# A nanobody against a DUF3127 protein from Allomuricauda

Target, a DUF3127 domain-containing protein: MDIDIIGVVHHKGEIETFGQNGFQKATVTMMTVEQNPQYYPVELWQHNTDLLDDLEEGKNYKIRCGLRGRIGETQNGSRAFLSLVGWKVTPL

Starting nanobody: QVQLQESGGGLVQTGGSLRLSCKASGRTFSIGQMAWSRQAPGKQREFVASITLLRGRTYYSGSVKGRFTVSRDNAKETVYLQMNDLKPEDSAVYYCAAWARPYGTSGGYLVEYWGRGTQVTVSS

The predicted pose of the binder on its target:
């Protein structure tokens, strides 16, 4: 399942490596252009971190994201977690 | 399916050099990134280096930065790890990995594949 996040790049995070297998991720915070702005963390995984080169803070984009949901165990029991995983950038 | 085959391992003296190769084959259509990891006896597997296949961006663990170079040949679907100034602590089984998008899936969906590994032994 894919959705489009449309808005302004509020912040470009740096590429971080984690885990024993060197998984690379960066997070781009997208701000919607509306009366009550929303802030969405769009994760770029592995080679999709190359898309950071296509994004400028303060500029307007559409980012197509896959929805990645998982179940995690917390001290308060089982809980669902969702990630927005960007894979295509279109300037606006 | 992606199949990964490492080669180039062996025995080398401290200060020496070695070049590993990893060839990807099979019915893959979109490998976006390949990497090297290593595991020494009694230790957890650790990341070494990675390269994106489209834009060639590289990243290195701190322990190998400046000594190791990862590179690619997209026409041969092969990545290389040039290891210079080798030290005994570099002795490990080196594994190649790839992340690929299966047919008919979202561009955000990646499957991880691993090779069988190749032994590198650095002697004093």
């Amino acid at each position: 399942m894919d959705i489009d996040i449309i808005g302004v790049v509020h912040h470009k995070g740096e590429i971080e490596t984690f885990g024993q297998n060197g998984f690379q991720k960066a997070t781009v915070t997208m701000m919607t252009v509306e009366q009550n702005p929303q802030y969405y963390p769009v994760e770029l995984w592995q080679h999709n971190t190359d898309l950071l080169d296509d994004l400028e803070e303060g500029k307007n984009y559409k980012i197509r994201c896959g929805l990645r949901g998982r179940i995690g165990e917390t001290q308060n029991g089982s809980r669902a977690f969702l990630s927005l995983v960007g894979w295509k950038v279109t300037p606006l | 399916q992606v199949q990964l085959q490492e080669s180039g391992g062996g025995l080398v003296q401290t200060g020496g050099s070695l070049r590993l190769s990893c060839k990807a084959s099979g019915r893959t259509f979109s490998i976006g990134q390949m990497a090297w990891s290593r595991q020494a006896p009694g230790k957890q597997r650790e990341f070494v280096a990675s390269i994106t296949l489209l834009r060639g961006r590289t990243y290195y663990s701190g322990s190998v930065k400046g000594r190791f170079t990862v590179s690619r040949d997209n026409a041969k679907e092969t990545v290389y790890l040039q290891m210079n100034d080798l030290k005994p602590e570099d002795s490990a089984v080196y594994y190649c990995a790839a992340w690929a998008r299966p047919y008919g899936t979202s561009g955000g969906y990646l499957v991880e594949y691993w090779g069988r590994g190749t032994q590198v032994t650095v002697s004093s």

## The site

The target offers a helical stretch carrying His47 and the acidic Asp50, Asp53 and Asp54. Neighboring loops contribute Gln20, Asn21 and Gln46, while strands present Gln24, Arg68, Val85 and Trp87. The nanobody's CDR2 faces the acidic patch, CDR1 meets Gln24 and His47, and CDR3 reaches from Gln46 to Arg68. Framework residues hold the loop around Gln20.

All structures here are models, and every effect on binding is an estimate that no experiment has checked. Residues are numbered sequentially along each chain, not by an antibody scheme. Each mutant is compared with the template, the best nanobody so far.

## The helical stretch and nearby strands

The first mutant combines R57K and G108A. The nanobody's Arg57 forms a salt bridge with target Asp50, and its Gly108 makes a backbone hydrogen bond to target Arg68. The pair is predicted to be beneficial and becomes the template. Lys57 bridges to target Asp53 instead, while Ala108 keeps the backbone bond and adds contact with target Val85. The nanobody's Leu110 loses touch with target His47. A methyl group suits the nonpolar valine, but neither substitution can be credited alone.

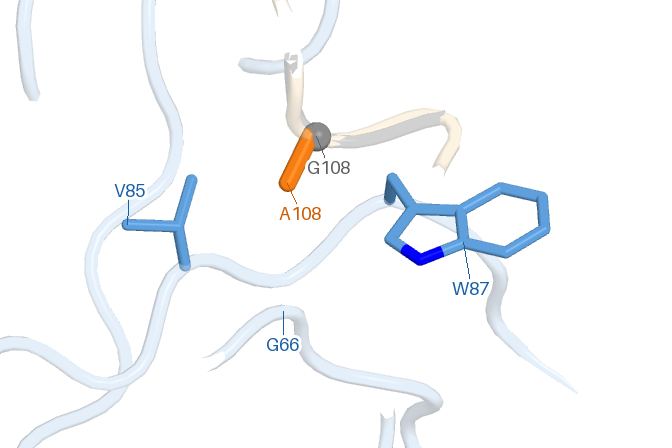
G108A near target Gly66, Val85 and Trp87, with the old side chain gray, the new one orange and target residues blue. Dashes in these pictures mark polar contacts in a single prediction; the text goes by what most predictions agree on, which may be fewer bonds.

G32D replaces a CDR1 glycine that only grazes target His47. The predicted effect is strongly negative, and the complex can no longer be modelled reliably. A carboxylate may be hard to accommodate here, where it could lose water and approach the target's acidic helix.

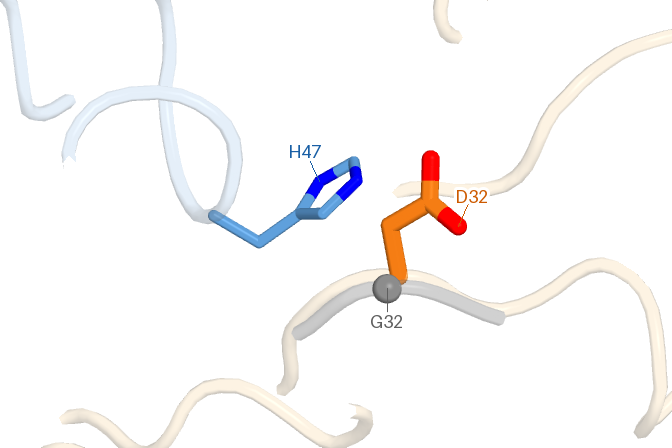
G32D beside target His47.

G32L puts a nonpolar side chain at the same lightly touching position. It is predicted to be neutral, so Gly32 stays. Leucine rests against target His47, which suggests that aspartate's difficulty is its charge more than its size.

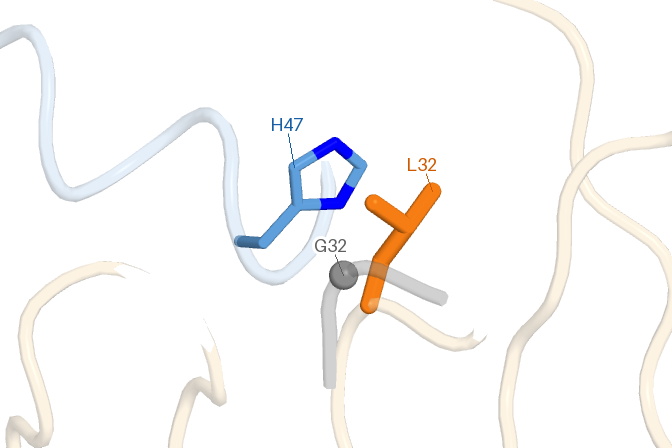
G32L beside target His47.

R55L removes a CDR2 arginine that lies against target Asp50, hydrogen bonds to its backbone and forms salt bridges with Asp53 and Asp54. The substitution is predicted to be harmless, though it is not adopted. Leucine retains only the packing against Asp50. The lost bonds may be worth little because water competes well for exposed charges.

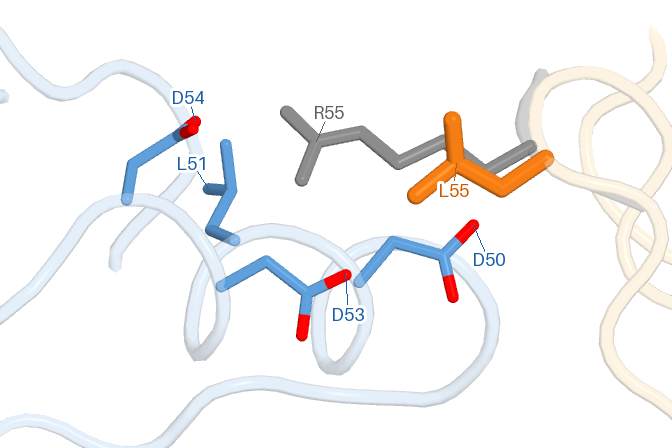
R55L with target Asp50, Leu51, Asp53 and Asp54.

## CDR3 from Arg68 to Gln46

Y109D replaces a tyrosine that now just brushes target Arg68. The modelled interaction gets stronger, and this mutant becomes the template. Asp109 forms a salt bridge with Arg68, and charge pairing probably offers more than the loosely placed ring. Elsewhere in the nanobody, Ala108 gives up its backbone bond to Arg68 and Tyr59 gains contact with target Ile15.

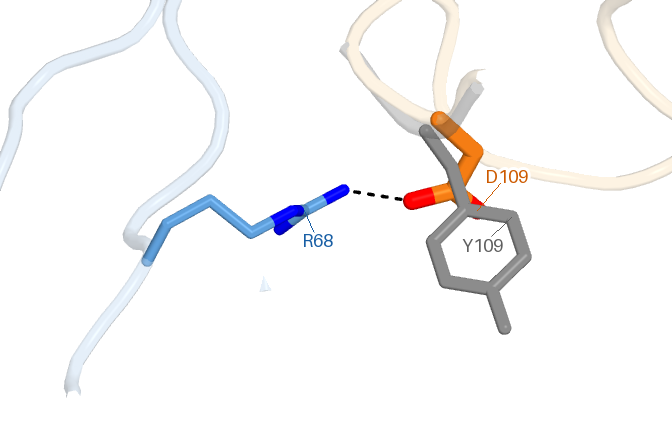
Y109D opposite target Arg68.

W99Y shrinks an aromatic residue that sits against target Asn21 and Gln46. The result is a poorer predicted binder. Tyrosine scarcely reaches either residue, and the nanobody's Glu112 loses a hydrogen bond to Asn21. Tryptophan's broader ring probably fills this space better.

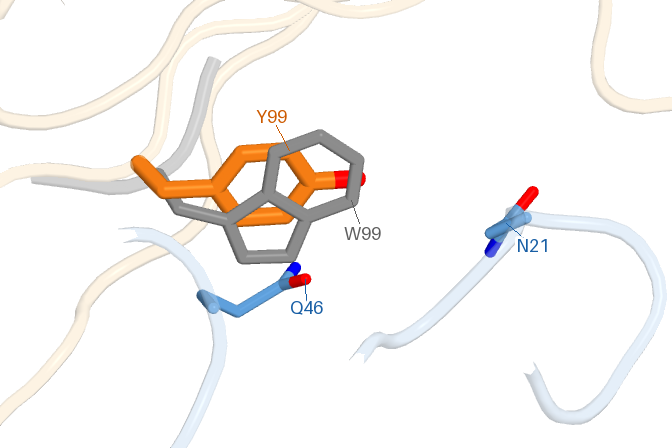
W99Y near target Asn21 and Gln46.

Next, W99Y is paired with L110I, which changes a leucine contacting target Gln46. Together they are predicted to be neutral, leaving the template as it is. Tyr99 remains loosely engaged, but Ile110 spans target Trp45, Gln46 and His47, and the nanobody's Ser106 and Gly107 gain hydrogen bonds to target Trp87 and Asn48, respectively. Since W99Y alone is deleterious in the models, isoleucine appears to compensate, perhaps because its branching fits this surface better.

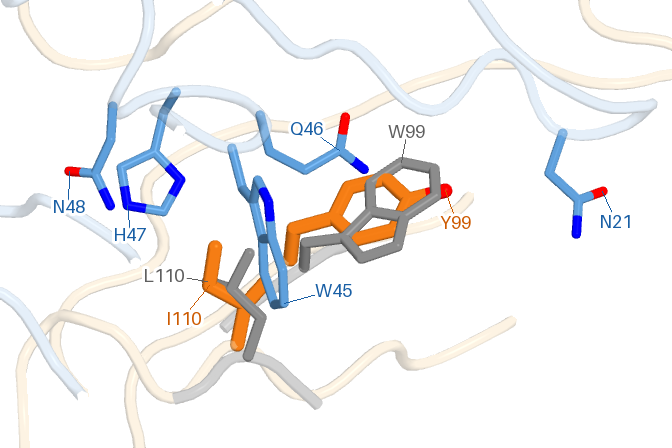
L110I and W99Y with target Asn21, Trp45, Gln46, His47 and Asn48.

## The faces around Gln24 and Trp87

S50N, Y59I, G107R and D109R arrive together. The nanobody's Ser50 lies at the fringe of target Gln24, Tyr59 covers Ile15 and Gln24, Gly107 skims Asn48 and Trp87, and Asp109 pairs with Arg68. This mutant is a much poorer predicted binder, with no trustworthy placement on the target. Replacing the salt bridge with facing positive charges is a plausible cause, though the other substitutions may contribute.

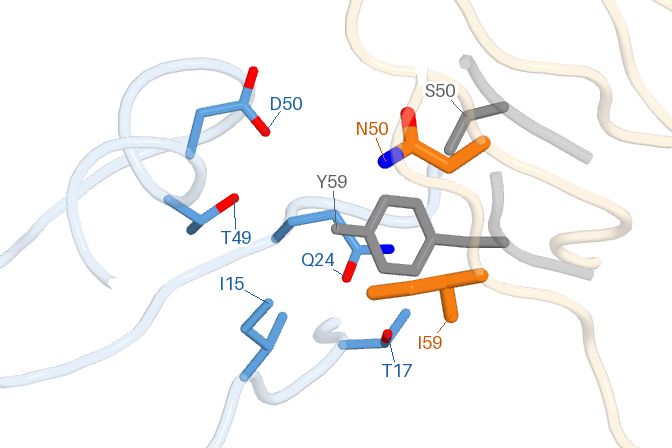
Y59I and S50N near target Ile15, Thr17, Gln24, Thr49 and Asp50.

G32H and G107P replace two glycines with only marginal contacts, the first with target His47 and the second with Asn48 and Trp87. The combination is predicted to be very harmful and yields no dependable complex. Proline may restrict the CDR3 backbone, or histidine may fit poorly in CDR1; this mutant cannot distinguish the two.

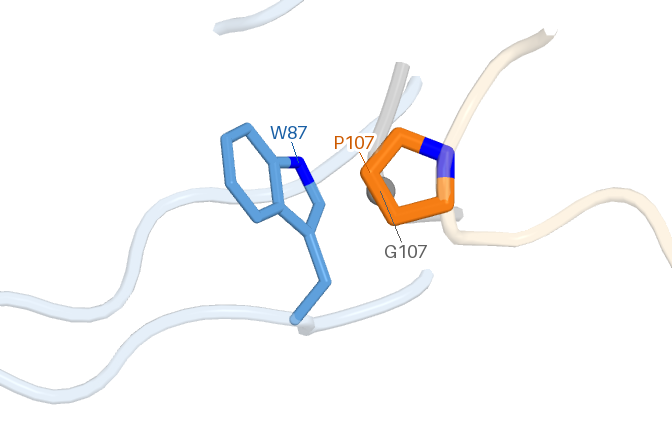
G107P beside target Trp87.

Another mutant carries G32Y, S50T, S106Q and G107S. The nanobody's Ser106 hydrogen bonds to target Asp2, while the other positions lightly touch His47, Gln24, Asn48 and Trp87. The modelled interaction gets far weaker, and the binding orientation becomes uncertain. Every substitution adds bulk, so crowding is possible, but no single cause can be identified.

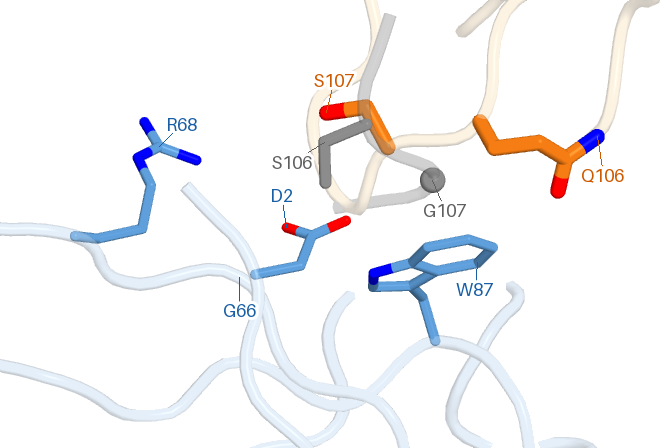
S106Q and G107S near target Asp2, Gly66, Arg68 and Trp87.

Q33L changes a CDR1 glutamine that contacts target Gln46 and hydrogen bonds to both Gln24 and the His47 backbone. The predicted effect is negative. Leucine touches Gln46 and His47 but cannot make those bonds, and the nanobody's Trp99 loses contact with Gln46. Although its Ser50 picks up a bond to Gln24, this polar spot seems better served by an amide at position 33.

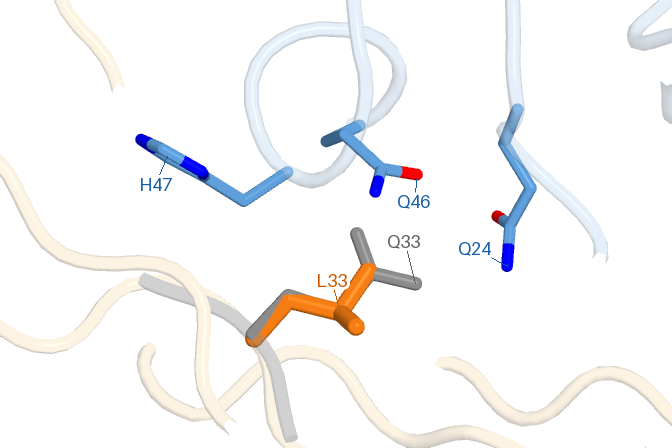
Q33L among target Gln24, Gln46 and His47.

## CDR2 and its neighbors

L54E alters a CDR2 leucine with no lasting target contact. It is predicted to be helpful, and Glu54 enters the template. The glutamate makes no lasting contact either, and the neighboring Arg55 loses its salt bridge to target Asp53. The contacts do not explain this gain.

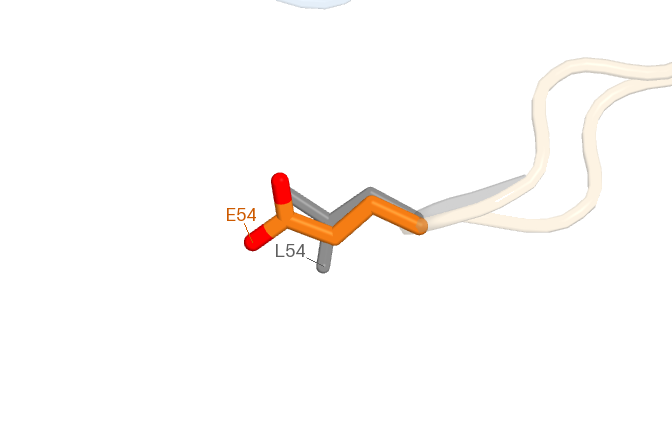
L54E, with no target residue close enough to be drawn.

T52R, Y59S, S106R and A108Q all change contacting residues. The nanobody's Thr52 nestles against target His47 and Asp50, hydrogen bonding to the latter, and Tyr59 covers Ile15 and Gln24. Its Ser106 bonds to target Asp2 and Trp87, and Ala108 meets Val85 and Trp87. The set is predicted to be severely deleterious, and no convincing complex emerges. Long side chains may overfill sites suited to small ones, while serine removes an aromatic surface.

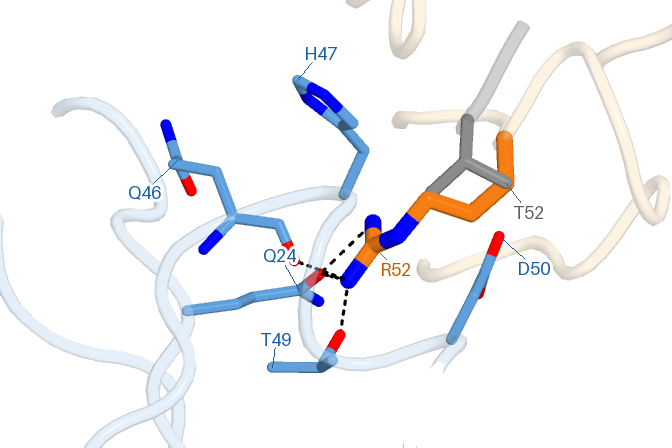
T52R near target Gln24, Gln46, His47, Thr49 and Asp50.

K57R restores the original arginine in place of a lysine paired with target Asp53. Predicted binding is essentially unchanged, and lysine stays. Arg57 bridges to both Asp50 and Asp53, yet either positive side chain appears adequate for this patch.

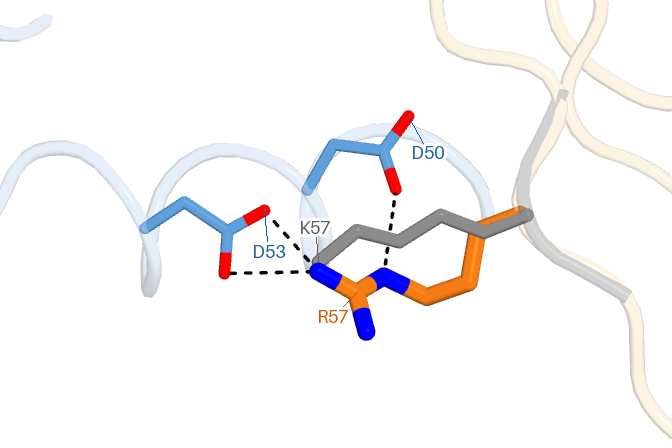
K57R facing target Asp50 and Asp53.

S50K lengthens a nanobody serine that only just reaches target Gln24. The substitution is predicted to be harmful. Lys50 hydrogen bonds to target Gln24 and Gln46, but the nanobody's Gln33 loses its bond to Gln24, and its Leu110 shifts from Gln46 to His47. The lysine seems to gain contacts at its neighbors' expense.

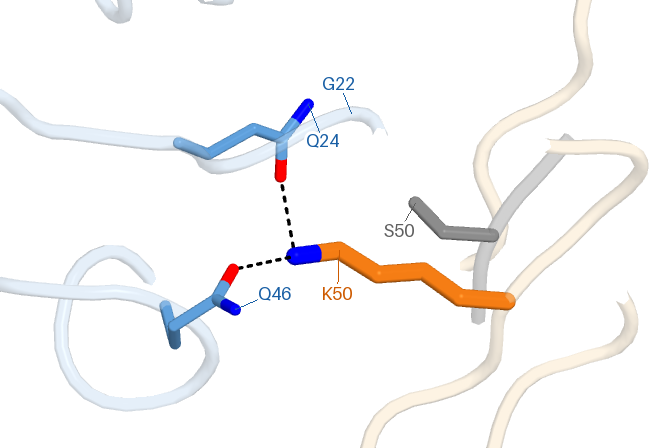
S50K with target Gly22, Gln24 and Gln46.

## The aromatic and polar contacts near Gln46

K57R now accompanies W99Y, replacing the lysine at target Asp53 and the tryptophan against Asn21 and Gln46. The modelled interaction gets weaker. Arg57 again reaches both aspartates, but Tyr99 makes only faint contact and the nanobody's Gln33 loses its bond to target Gln24. The earlier single substitutions point to W99Y as the likely cause.

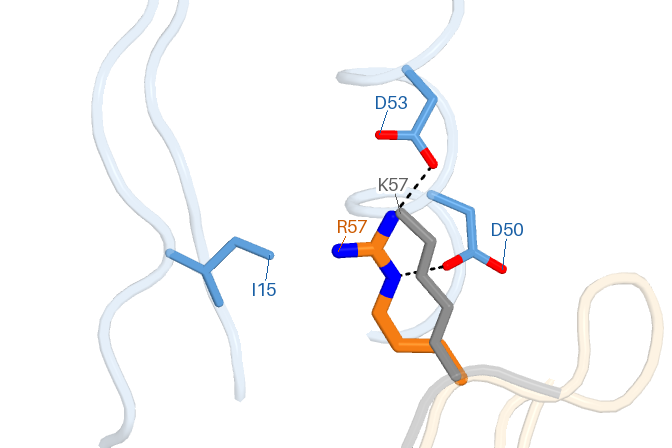
K57R near target Ile15, Asp50 and Asp53.

I31V trims a CDR1 residue with no persistent target contact, while W99Y again replaces the ring against target Asn21 and Gln46. This mutant is a poorer predicted binder. Val31 stays clear of the target and Tyr99 remains loose, so nothing appears to make up for the smaller ring.

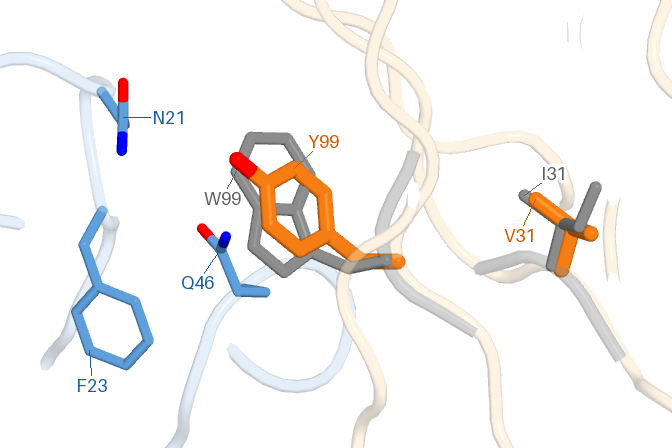
W99Y and I31V, with target Asn21, Phe23 and Gln46.

Q33A removes the amide bonded to target Gln24 and the His47 backbone, and G107W replaces the glycine skimming Asn48 and Trp87. The predicted effect is sharply negative, with no reliable binding geometry. Losing the amide fits the Q33L result, although the bulky tryptophan could also interfere.

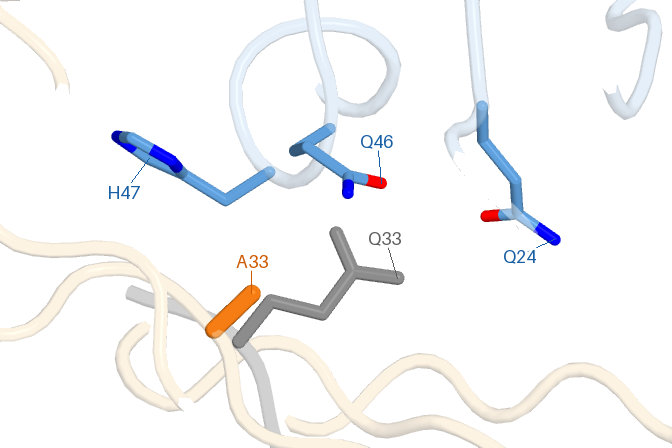
Q33A with target Gln24, Gln46 and His47.

K57R, G107M, L110I and E112A are then combined. The old residues respectively pair with target Asp53, skim Asn48 and Trp87, contact Gln46 and hydrogen bond to Asn21. The combination is predicted to be beneficial and becomes the template. Arg57 reaches target Ile15, Asp50 and Asp53, Met107 lies against Trp87, and Ile110 covers Trp45, Gln46 and His47. The nanobody's Arg55 regains target Asp53 and its Trp99 gains Phe23, while Ala112 and Trp114 leave Asn21. Broader nonpolar contact plausibly outweighs those losses, but the individual contributions are unresolved.

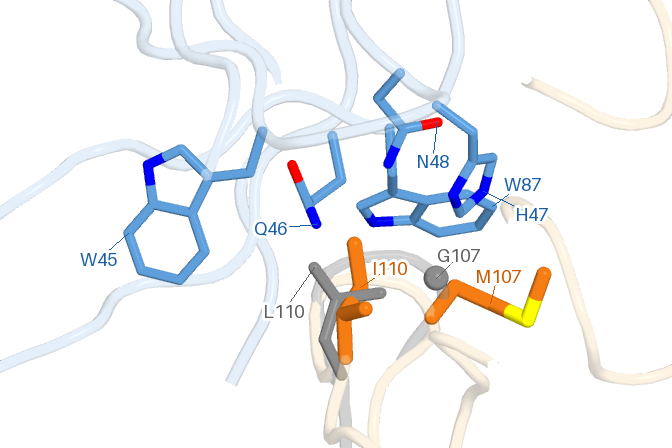
L110I and G107M with target Trp45, Gln46, His47, Asn48 and Trp87.

## The assembled interface

This last mutant is the best overall: QVQLQESGGGLVQTGGSLRLSCKASGRTFSIGQMAWSRQAPGKQREFVASITLERGRTYYSGSVKGRFTVSRDNAKETVYLQMNDLKPEDSAVYYCAAWARPYGTSMADIVAYWGRGTQVTVSS

It is a far better predicted binder than the starting nanobody, and its interface is modelled with confidence. It carries L54E, G107M, G108A, Y109D, L110I and E112A, with position 57 back to arginine.

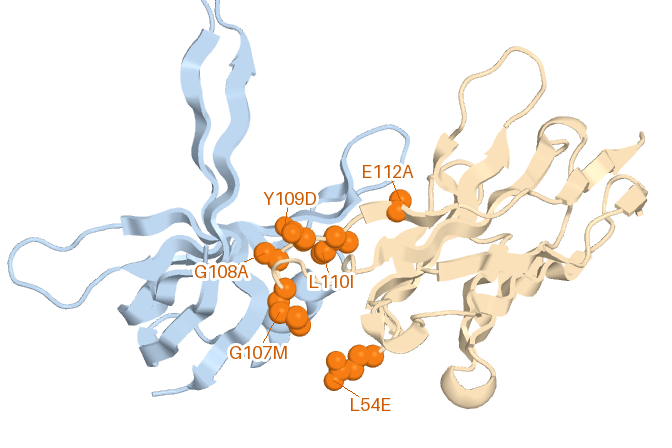
The final complex, with the target pale blue, the nanobody pale orange and side chains that differ from the start as orange spheres.

## What this target wants from a binder

At the polar center, the predictions favor nanobody Gln33, whose amide bonds to target Gln24 and the His47 backbone, and the broad ring of Trp99 against target Gln46. In CDR3, they favor an acid at position 109 opposite target Arg68. The best model also places nonpolar Met107, Ala108 and Ile110 against target Trp87, Val85 and the Trp45 to His47 stretch, though these were introduced only in combinations.

Facing the acidic helix, lysine and arginine serve about equally at nanobody position 57, and the charge at position 55 appears dispensable. Glu54 is favored without an evident contact. The nanobody's Phe47, Thr52 and Tyr59 persist in the interface, but none is tested alone.

The predictions argue against aspartate at position 32, leucine at 33, lysine at 50 and uncompensated tyrosine at 99. They favor added contacts that leave the existing hydrogen bonds around target Gln24 and His47 intact.